# Exploring a minibinder for a META domain-containing protein

The starting design is a 70-residue helical minibinder. Its second helix lies across strands of the target, a META domain-containing protein from Aquimarina, while its third helix and trailing loop follow a target loop.

Target sequence: MKYSFSITFLALLLLINCNSTSSAKQDKTLTPNQSEPDGTYLVTKLYGEDVSEHKLTIVFDSEKKTISGFSGCNTYSCGYTIEKENISFGLPMYSKMYCAKTDQLEKDFFKALSETQLKNTNKSLLKLSNNTTEAIVAKKEQ

Starting design: SEEELRKIFLELKEENEEKYEERKKKYPEYFDEEQFLRLFIFFLKNNPGYTPKEAFEFLLKNFGPLGEKQ

Predicted structure:
């Protein structure tokens, strides 16, 4: 019986335990790669433009791995996958209302989500980006 | 309250069972009950002029994937 695999696996789990240890301190010093986003974020910038007045929201449910919110005209939801700083959003579902004044804003917002490959989270900010563009900057509501 | 809205949601789902199941059959990933309930609650927060019945029926008819089914 060789348990060397189990010992090595336990060593890897210790590293994972720093990431998955009871999320009671997820917004403090326990986040070697950034805290996993959870709760409500208000989008302040979209492709470098200040969009705070439009009240775009991203509500993370980190248990169900979904986001939902207001996309400028519509209510939307989509799933995501996440590993450390890598995040990928699925195809959004939305309420299919049309608002001429915010139609382009909404298209840009969904495009930004679809292009996201990376998240960068600190205590109060969320940044969603790919290798070339940081399309979304949002602040945590609270 | 969310508990009150859940009860109302379940009643509306039963009243619209045929259409709901039709939508779920076509879009099973999008019409999961818990996901649709959360959408219903959030929609009402963002659209205070809608009654729960109006919101449910609007979403049931119109909520769908971006792009291919607009």
């Amino acid at each position: 019986m060789k348990y060397s695999f189990s010992i090595t696996f336990l060593a890897l789990l210790l590293l994972i335990n720093c990431n998955s240890t009871s999320s009671a301190k997820q917004d403090k010093t326990l986040t070697p790669n950034q805290s996993e986003p959870d709760g409500t974020y208000l989008v302040t910038k979209l492709y470098g433009e200040d969009v705070s007045e439009h009240k775009l929201t991203i509500v993370f449910d980190s248990e169900k791995k979904t986001i939902s919110g207001f996309s400028g005209c519509n209510t939307y939801s989509c799933g995501y996958t996440i590993e450390k700083e890598n995040i990928s959003f699925g195809l959004p579902m939305y309420s299919k209302m049309y608002c001429a004044k915010t139609d382009q804003l909404e298209k840009d917002f969904f495009k930004a989500l679809s292009e996201t490959q990376l998240k960068n989270t600190n205590k109060s900010l969320l940044k969603l980006s790919n290798n070339t563009t940081e399309a979304i900057v949002a602040k945590k509501e609270q | 309250s969310e508990e009150e809205l859940r009860k109302i949601f379940l009643e509306l789902k039963e009243e619209n069972e045929e259409k709901y199941e039709e939508r779920k059959k076509k879009y099973p990933e999008y019409f999961d009950e818990e996901q649709f309930l959360r959408l219903f609650i959030f929609f009402l927060k963002n659209n205070p002029g809608y009654t729960p019945k109006e919101a449910f029926e609007f979403l049931l008819k119109n909520f769908g994937p971006l792009g291919e089914k607009q």

All structures here are computed, so every effect on binding is a prediction rather than a measurement. Each variant is built on, and compared with, the best design so far: the incumbent.

## L66F

What if the trailing loop's Leu66, which touches target Pro92, Tyr94 and Phe110, becomes phenylalanine? Predicted binding is about the same, so leucine stays. The ring keeps those contacts and the backbone hydrogen bond to Pro92, and reaching target Lys107 brings no evident benefit.

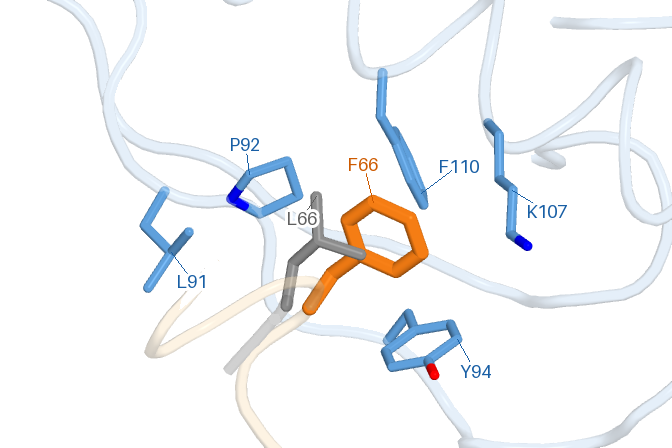
L66F beside Pro92, Tyr94, Lys107 and Phe110, with the old side chain gray, the new one orange and target residues blue. Dashes in these pictures mark polar contacts in a single prediction; the text goes by what most predictions agree on, which may be fewer bonds.

## Q35V

Gln35 in helix 2 hydrogen-bonds to target Ser77. How does valine compare? Predicted binding is stronger, making this the incumbent. Val35 bonds to Ser77 through its backbone and nestles against target Ser77, Cys78 and Met93, a partly nonpolar patch that probably suits it.

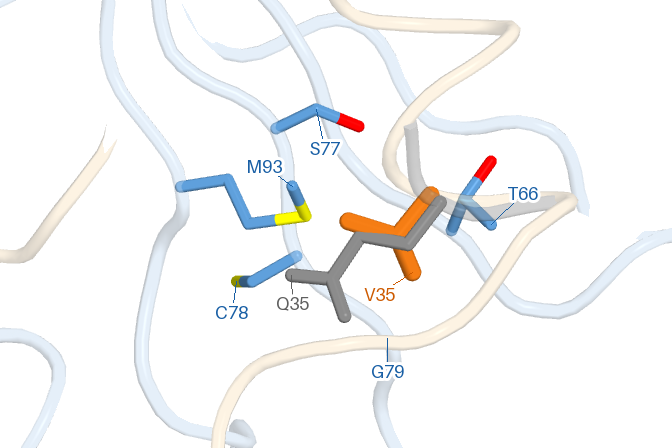
Q35V near target Ser77, Cys78 and Met93, with the old binder overlaid on the new pose.

## N46H

Can histidine replace helix 2's Asn46, now hydrogen-bonded to target Thr75? The mutation is predicted to destabilize the complex. Histidine still touches Thr75, but without the hydrogen bond, and binder Phe43 loses contact with that threonine. Either loss could contribute.

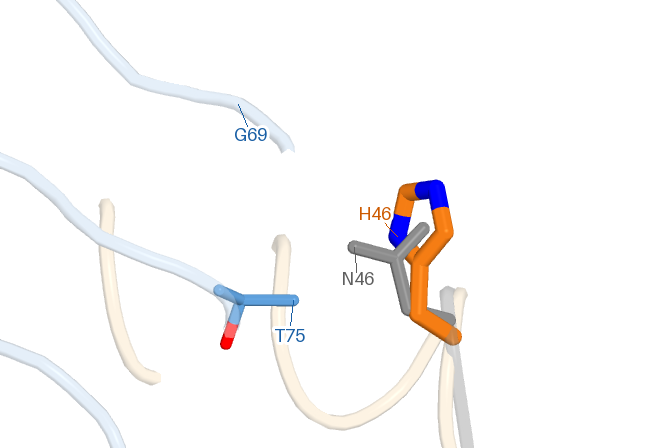
N46H beside target Gly69 and Thr75.

## L39T and G67Y

Leu39 in helix 2 contacts target Thr75, Tyr76, Met93 and Tyr94, while the trailing loop's Gly67 grazes Tyr94. What happens with threonine and tyrosine, respectively? Predicted binding is much stronger, and both mutations carry forward.

Thr39 only brushes Thr75, while Tyr67 rests on target Leu91. Binder Tyr27 also gains contact with target Met93, and binder Tyr30 with target Ser77 and Gly79. Added packing or a better overall fit may explain the gain, but neither mutation can be credited alone.

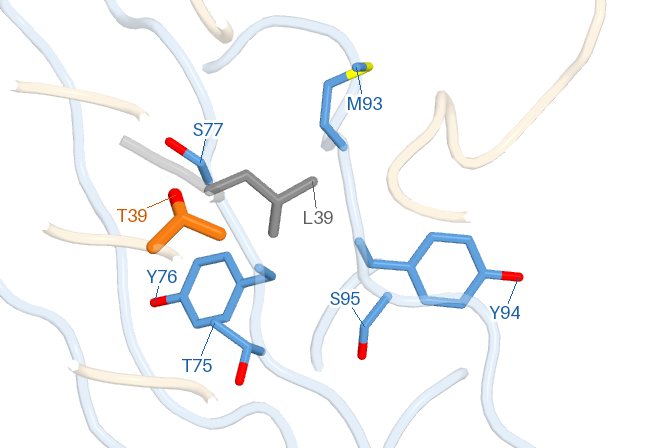
L39T among target Thr75, Tyr76, Met93 and Tyr94.

## P65G

Pro65 in the trailing loop touches target Leu91 and Met93. What does glycine do here? It is predicted to destabilize the complex greatly, and no reliable pose emerges. Proline restricts the backbone, so it may hold this loop in shape.

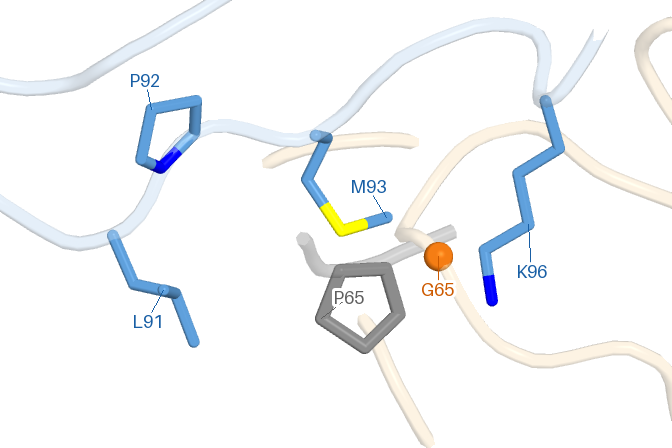
P65G overlaid on the earlier pose, near target Leu91 and Met93.

## F43I

How does isoleucine fare in place of helix 2's Phe43, which meets target Thr75, Ser95 and Met97? Predicted binding is far weaker, and the binder cannot be placed confidently. A shorter, branched side chain probably cannot span the surface the ring covers.

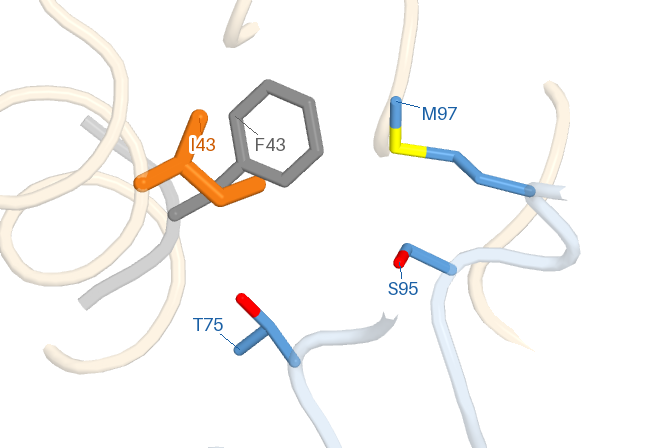
F43I overlaid on the earlier pose, near target Thr75, Ser95 and Met97.

## F42I

Neighboring binder Phe42 lies against target Val59, Ser68 and Gly69. What does isoleucine do there? It is predicted to stabilize the complex and joins the incumbent. Ile42 trades Val59 for target Thr75, suggesting that a compact hydrophobe fits these strands better. Binder Asp32 also reaches target Lys64.

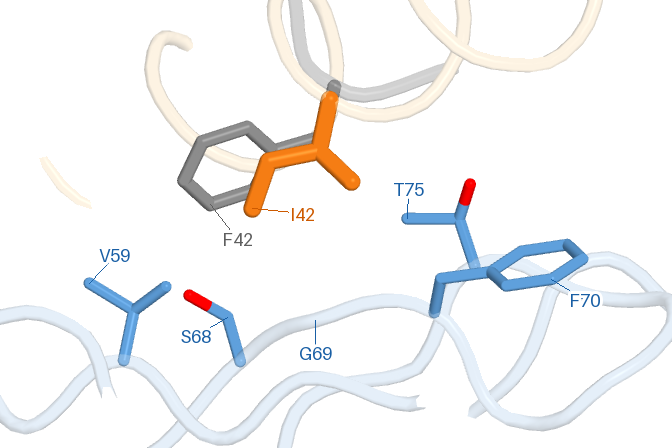
F42I beside target Val59, Ser68, Gly69 and Thr75.

## Y30K

Tyr30, in the loop before helix 2, touches target Ser77, Cys78 and Met93 and hydrogen-bonds to target Leu91's backbone. What if it becomes lysine? Predicted binding is much weaker. Lys30 loses those contacts and merely skims target Met97, perhaps because charge is costly to bury in the original patch.

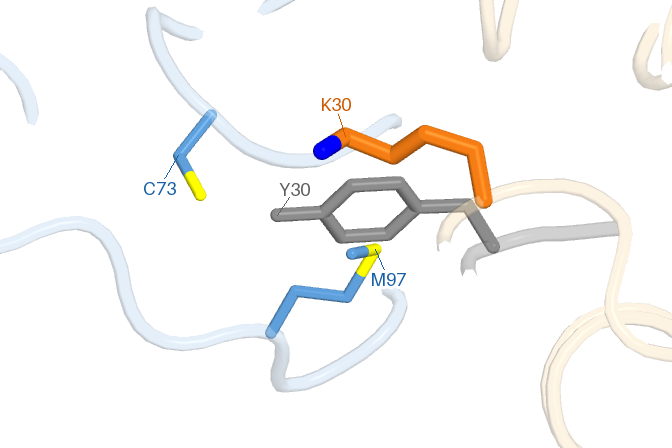
Y30K near target Cys73 and Met97, with the old binder overlaid on the new pose.

## F63H

The trailing loop's Phe63 sits among target Tyr76, Ser77, Met93, Tyr94 and Ser95. Does histidine suit this site? The swap is predicted to destabilize the complex severely. Histidine adds hydrogen bonds to Ser77 and the Tyr94 backbone, but these apparently fail to repay burying a smaller, polar ring.

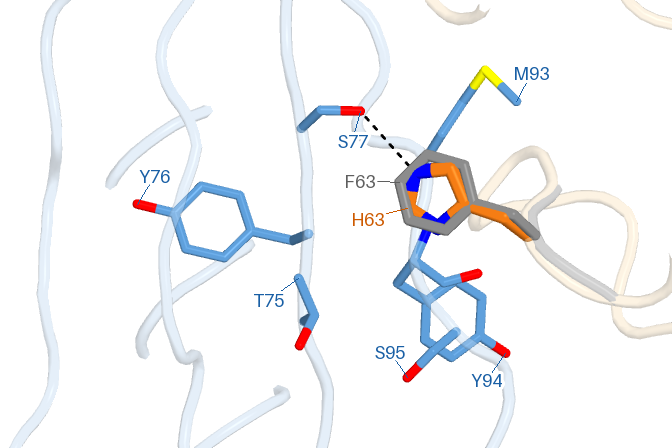
F63H among target Tyr76, Ser77, Met93 and Tyr94.

## G64L

Binder Gly64 pairs with target Tyr94 through a backbone hydrogen bond. Does leucine change anything? Predicted binding is essentially unchanged, and glycine stays. The bond survives, and new contact with target Lys96 seems to add little.

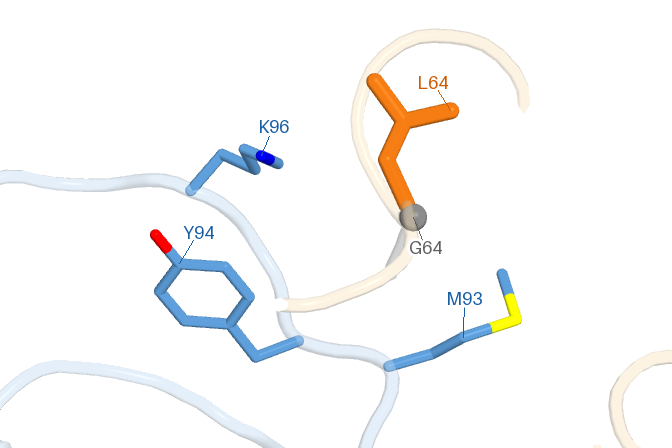
G64L beside target Tyr94 and Lys96.

## G64R

What about arginine in place of that same Tyr94-bonded glycine? Predicted binding again holds level, leaving the incumbent in place. Arg64 keeps the bond and touches target Tyr94 and Lys96, though repulsion from the lysine may offset the packing.

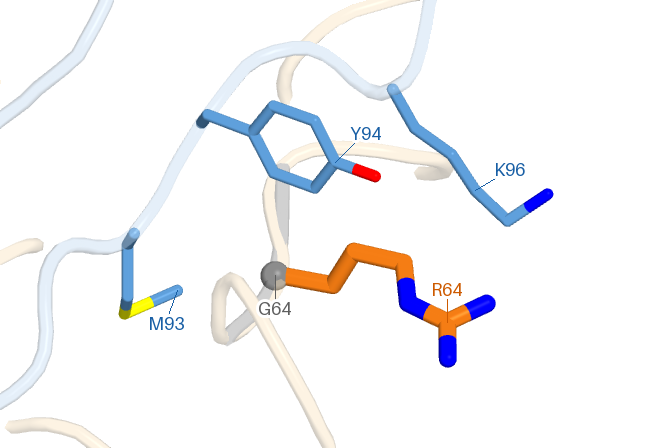
G64R beside target Tyr94 and Lys96.

## Y30M

Can methionine take over from binder Tyr30 on target Ser77, Cys78 and Met93? Predicted binding is stronger, and the variant becomes the incumbent. Met30 keeps that packing without the hydrogen bond to target Leu91, while binder Phe31 reaches Met93 and binder Thr39 bonds to Ser77. Given lysine's result, flexibility seems useful here when the side chain is also nonpolar.

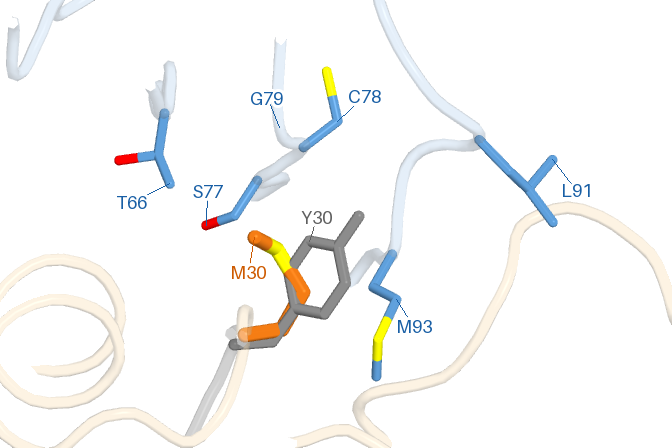
Y30M against target Ser77, Cys78 and Met93.

## I42Q

Binder Ile42 covers target Ser68, Gly69 and Thr75. How does glutamine compare? Predicted binding is far weaker. Gln42 makes only glancing contacts, suggesting that this spot needs the hydrophobic bulk that isoleucine and phenylalanine provide.

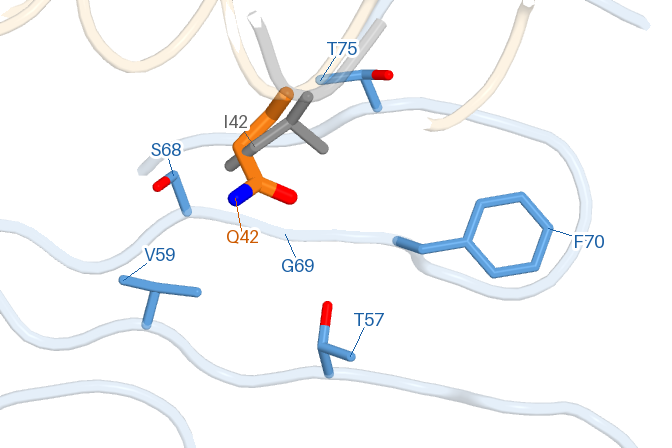
I42Q near target Ser68, Gly69 and Thr75.

## F63W and Y67F

Binder Phe63 lies between the target's Tyr76 strand and Met93 loop, and binder Tyr67 touches target Leu91. What if they become tryptophan and phenylalanine? Together they are predicted to destabilize the complex greatly. Trp63 exchanges target Ser95 for Thr75, and Phe67 has no consistent partner. Crowding, the lost Leu91 contact or both could be responsible.

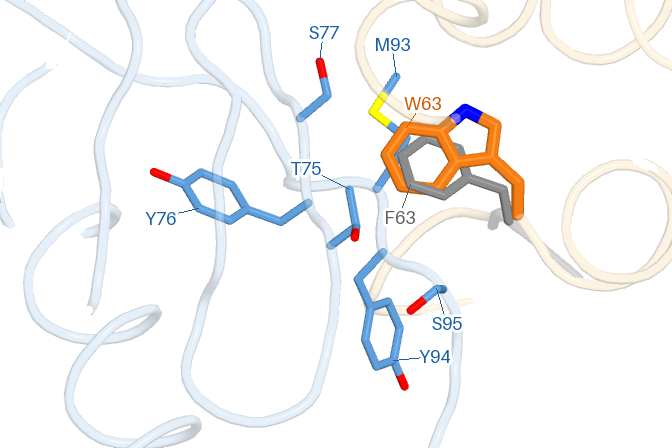
F63W among target Thr75, Tyr76, Met93 and Ser95.

## F63A

What does alanine do in binder Phe63's place between that strand and loop? Predicted binding is weaker. Ala63 only grazes target Tyr94 and Ser95, and binder Met30 and Phe31 lose contacts too. The drop is milder than with histidine, hinting that a gap costs less than buried polarity.

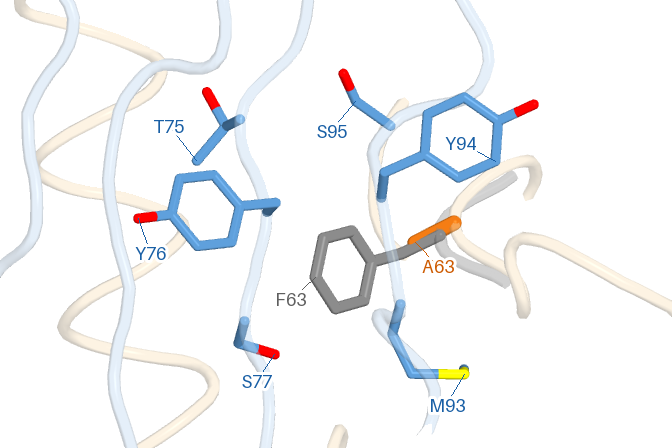
F63A near target Tyr76, Met93, Tyr94 and Ser95.

## Y27K and E34K

Binder loop residue Tyr27 rests on target Met93, and helix 2's Glu34 brushes target Lys64. What if both become lysine? Predicted binding is much weaker, with no dependable pose. Lost packing and repulsion from Lys64 are both plausible, but cannot be separated.

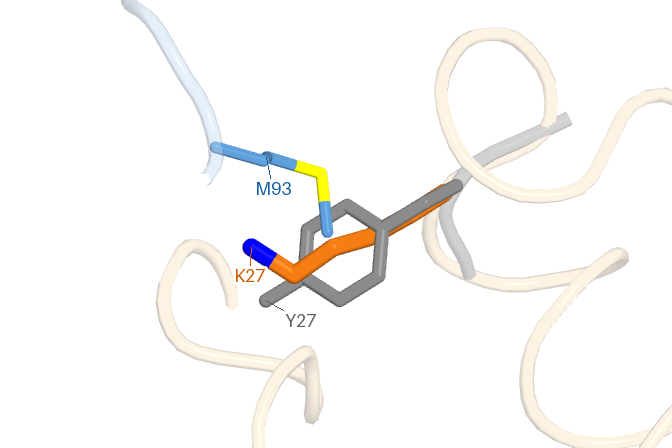
Y27K overlaid on the earlier pose, near target Met93.

## R38G

Arg38 in helix 2 makes only slight contact with target Ser68. Can glycine stand in? The mutation is predicted to destabilize the complex sharply, leaving the pose uncertain. So faint a contact does not explain this; glycine may loosen the helix.

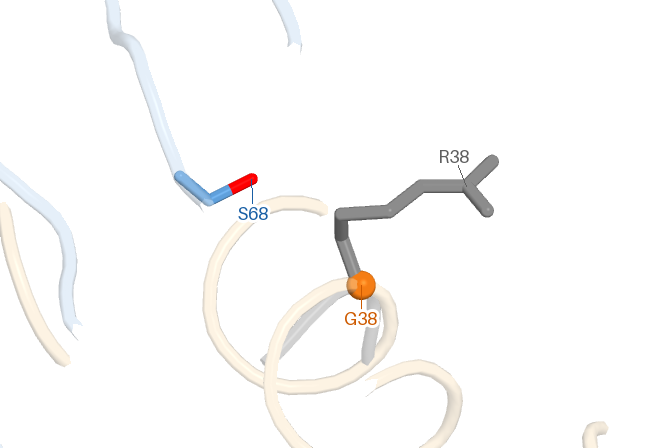
R38G overlaid on the earlier pose, near target Ser68.

## P65Y

Binder Pro65 now just skims target Leu91 through Tyr94, plus Lys96. How does tyrosine fare? Predicted binding is far weaker, and no convincing placement appears. With glycine similarly disfavored, proline's backbone constraint probably matters more than its contacts.

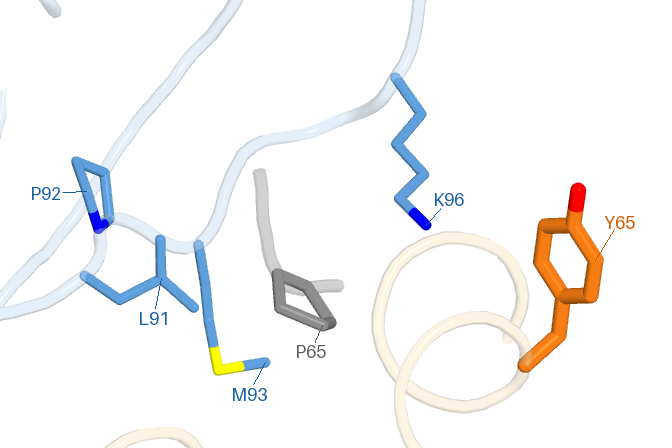
P65Y overlaid on the earlier pose, near target Leu91, Pro92, Met93 and Lys96.

## What this target wants

The best design combines Y30M, Q35V, L39T, F42I and G67Y. Its predicted binding is much stronger than the starting design's, and its interface is modeled with confidence.

Final sequence: SEEELRKIFLELKEENEEKYEERKKKYPEMFDEEVFLRTFIIFLKNNPGYTPKEAFEFLLKNFGPLYEKQ

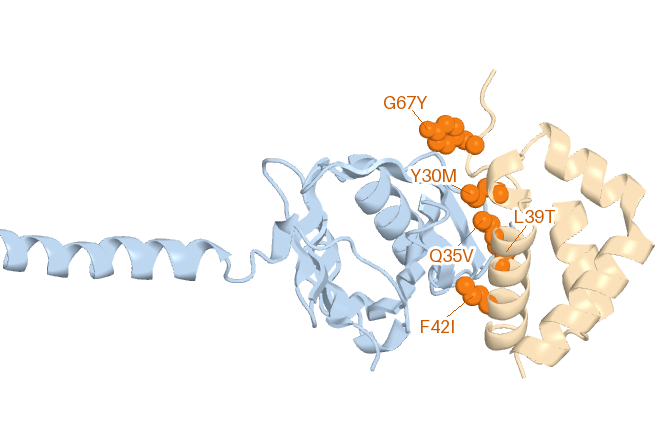
The final complex, with the target pale blue, the binder pale orange and the mutated side chains as orange spheres.

Against the target's strands, the predictions favor moderately sized nonpolar binder residues: Met30 on target Ser77, Cys78 and nearby Met93, Val35 now beside target Lys64 and Thr66, and Ile42 over target Ser68, Gly69 and Thr75. They favor phenylalanine at binder positions 43 and 63, bridging strand and loop, and support Thr39 and Tyr67 as a pair.

In the binder's trailing loop, they favor keeping Pro65 between positions 64 and 66, which bond through their backbones to target Tyr94 and Pro92 and tolerate the side chains tried. They argue against lysine at 30, the paired lysines at 27 and 34, polar replacements at 42 or 63, histidine at 46 and glycine at 38. Even a residue that hardly meets the target may be holding the modeled interface in shape.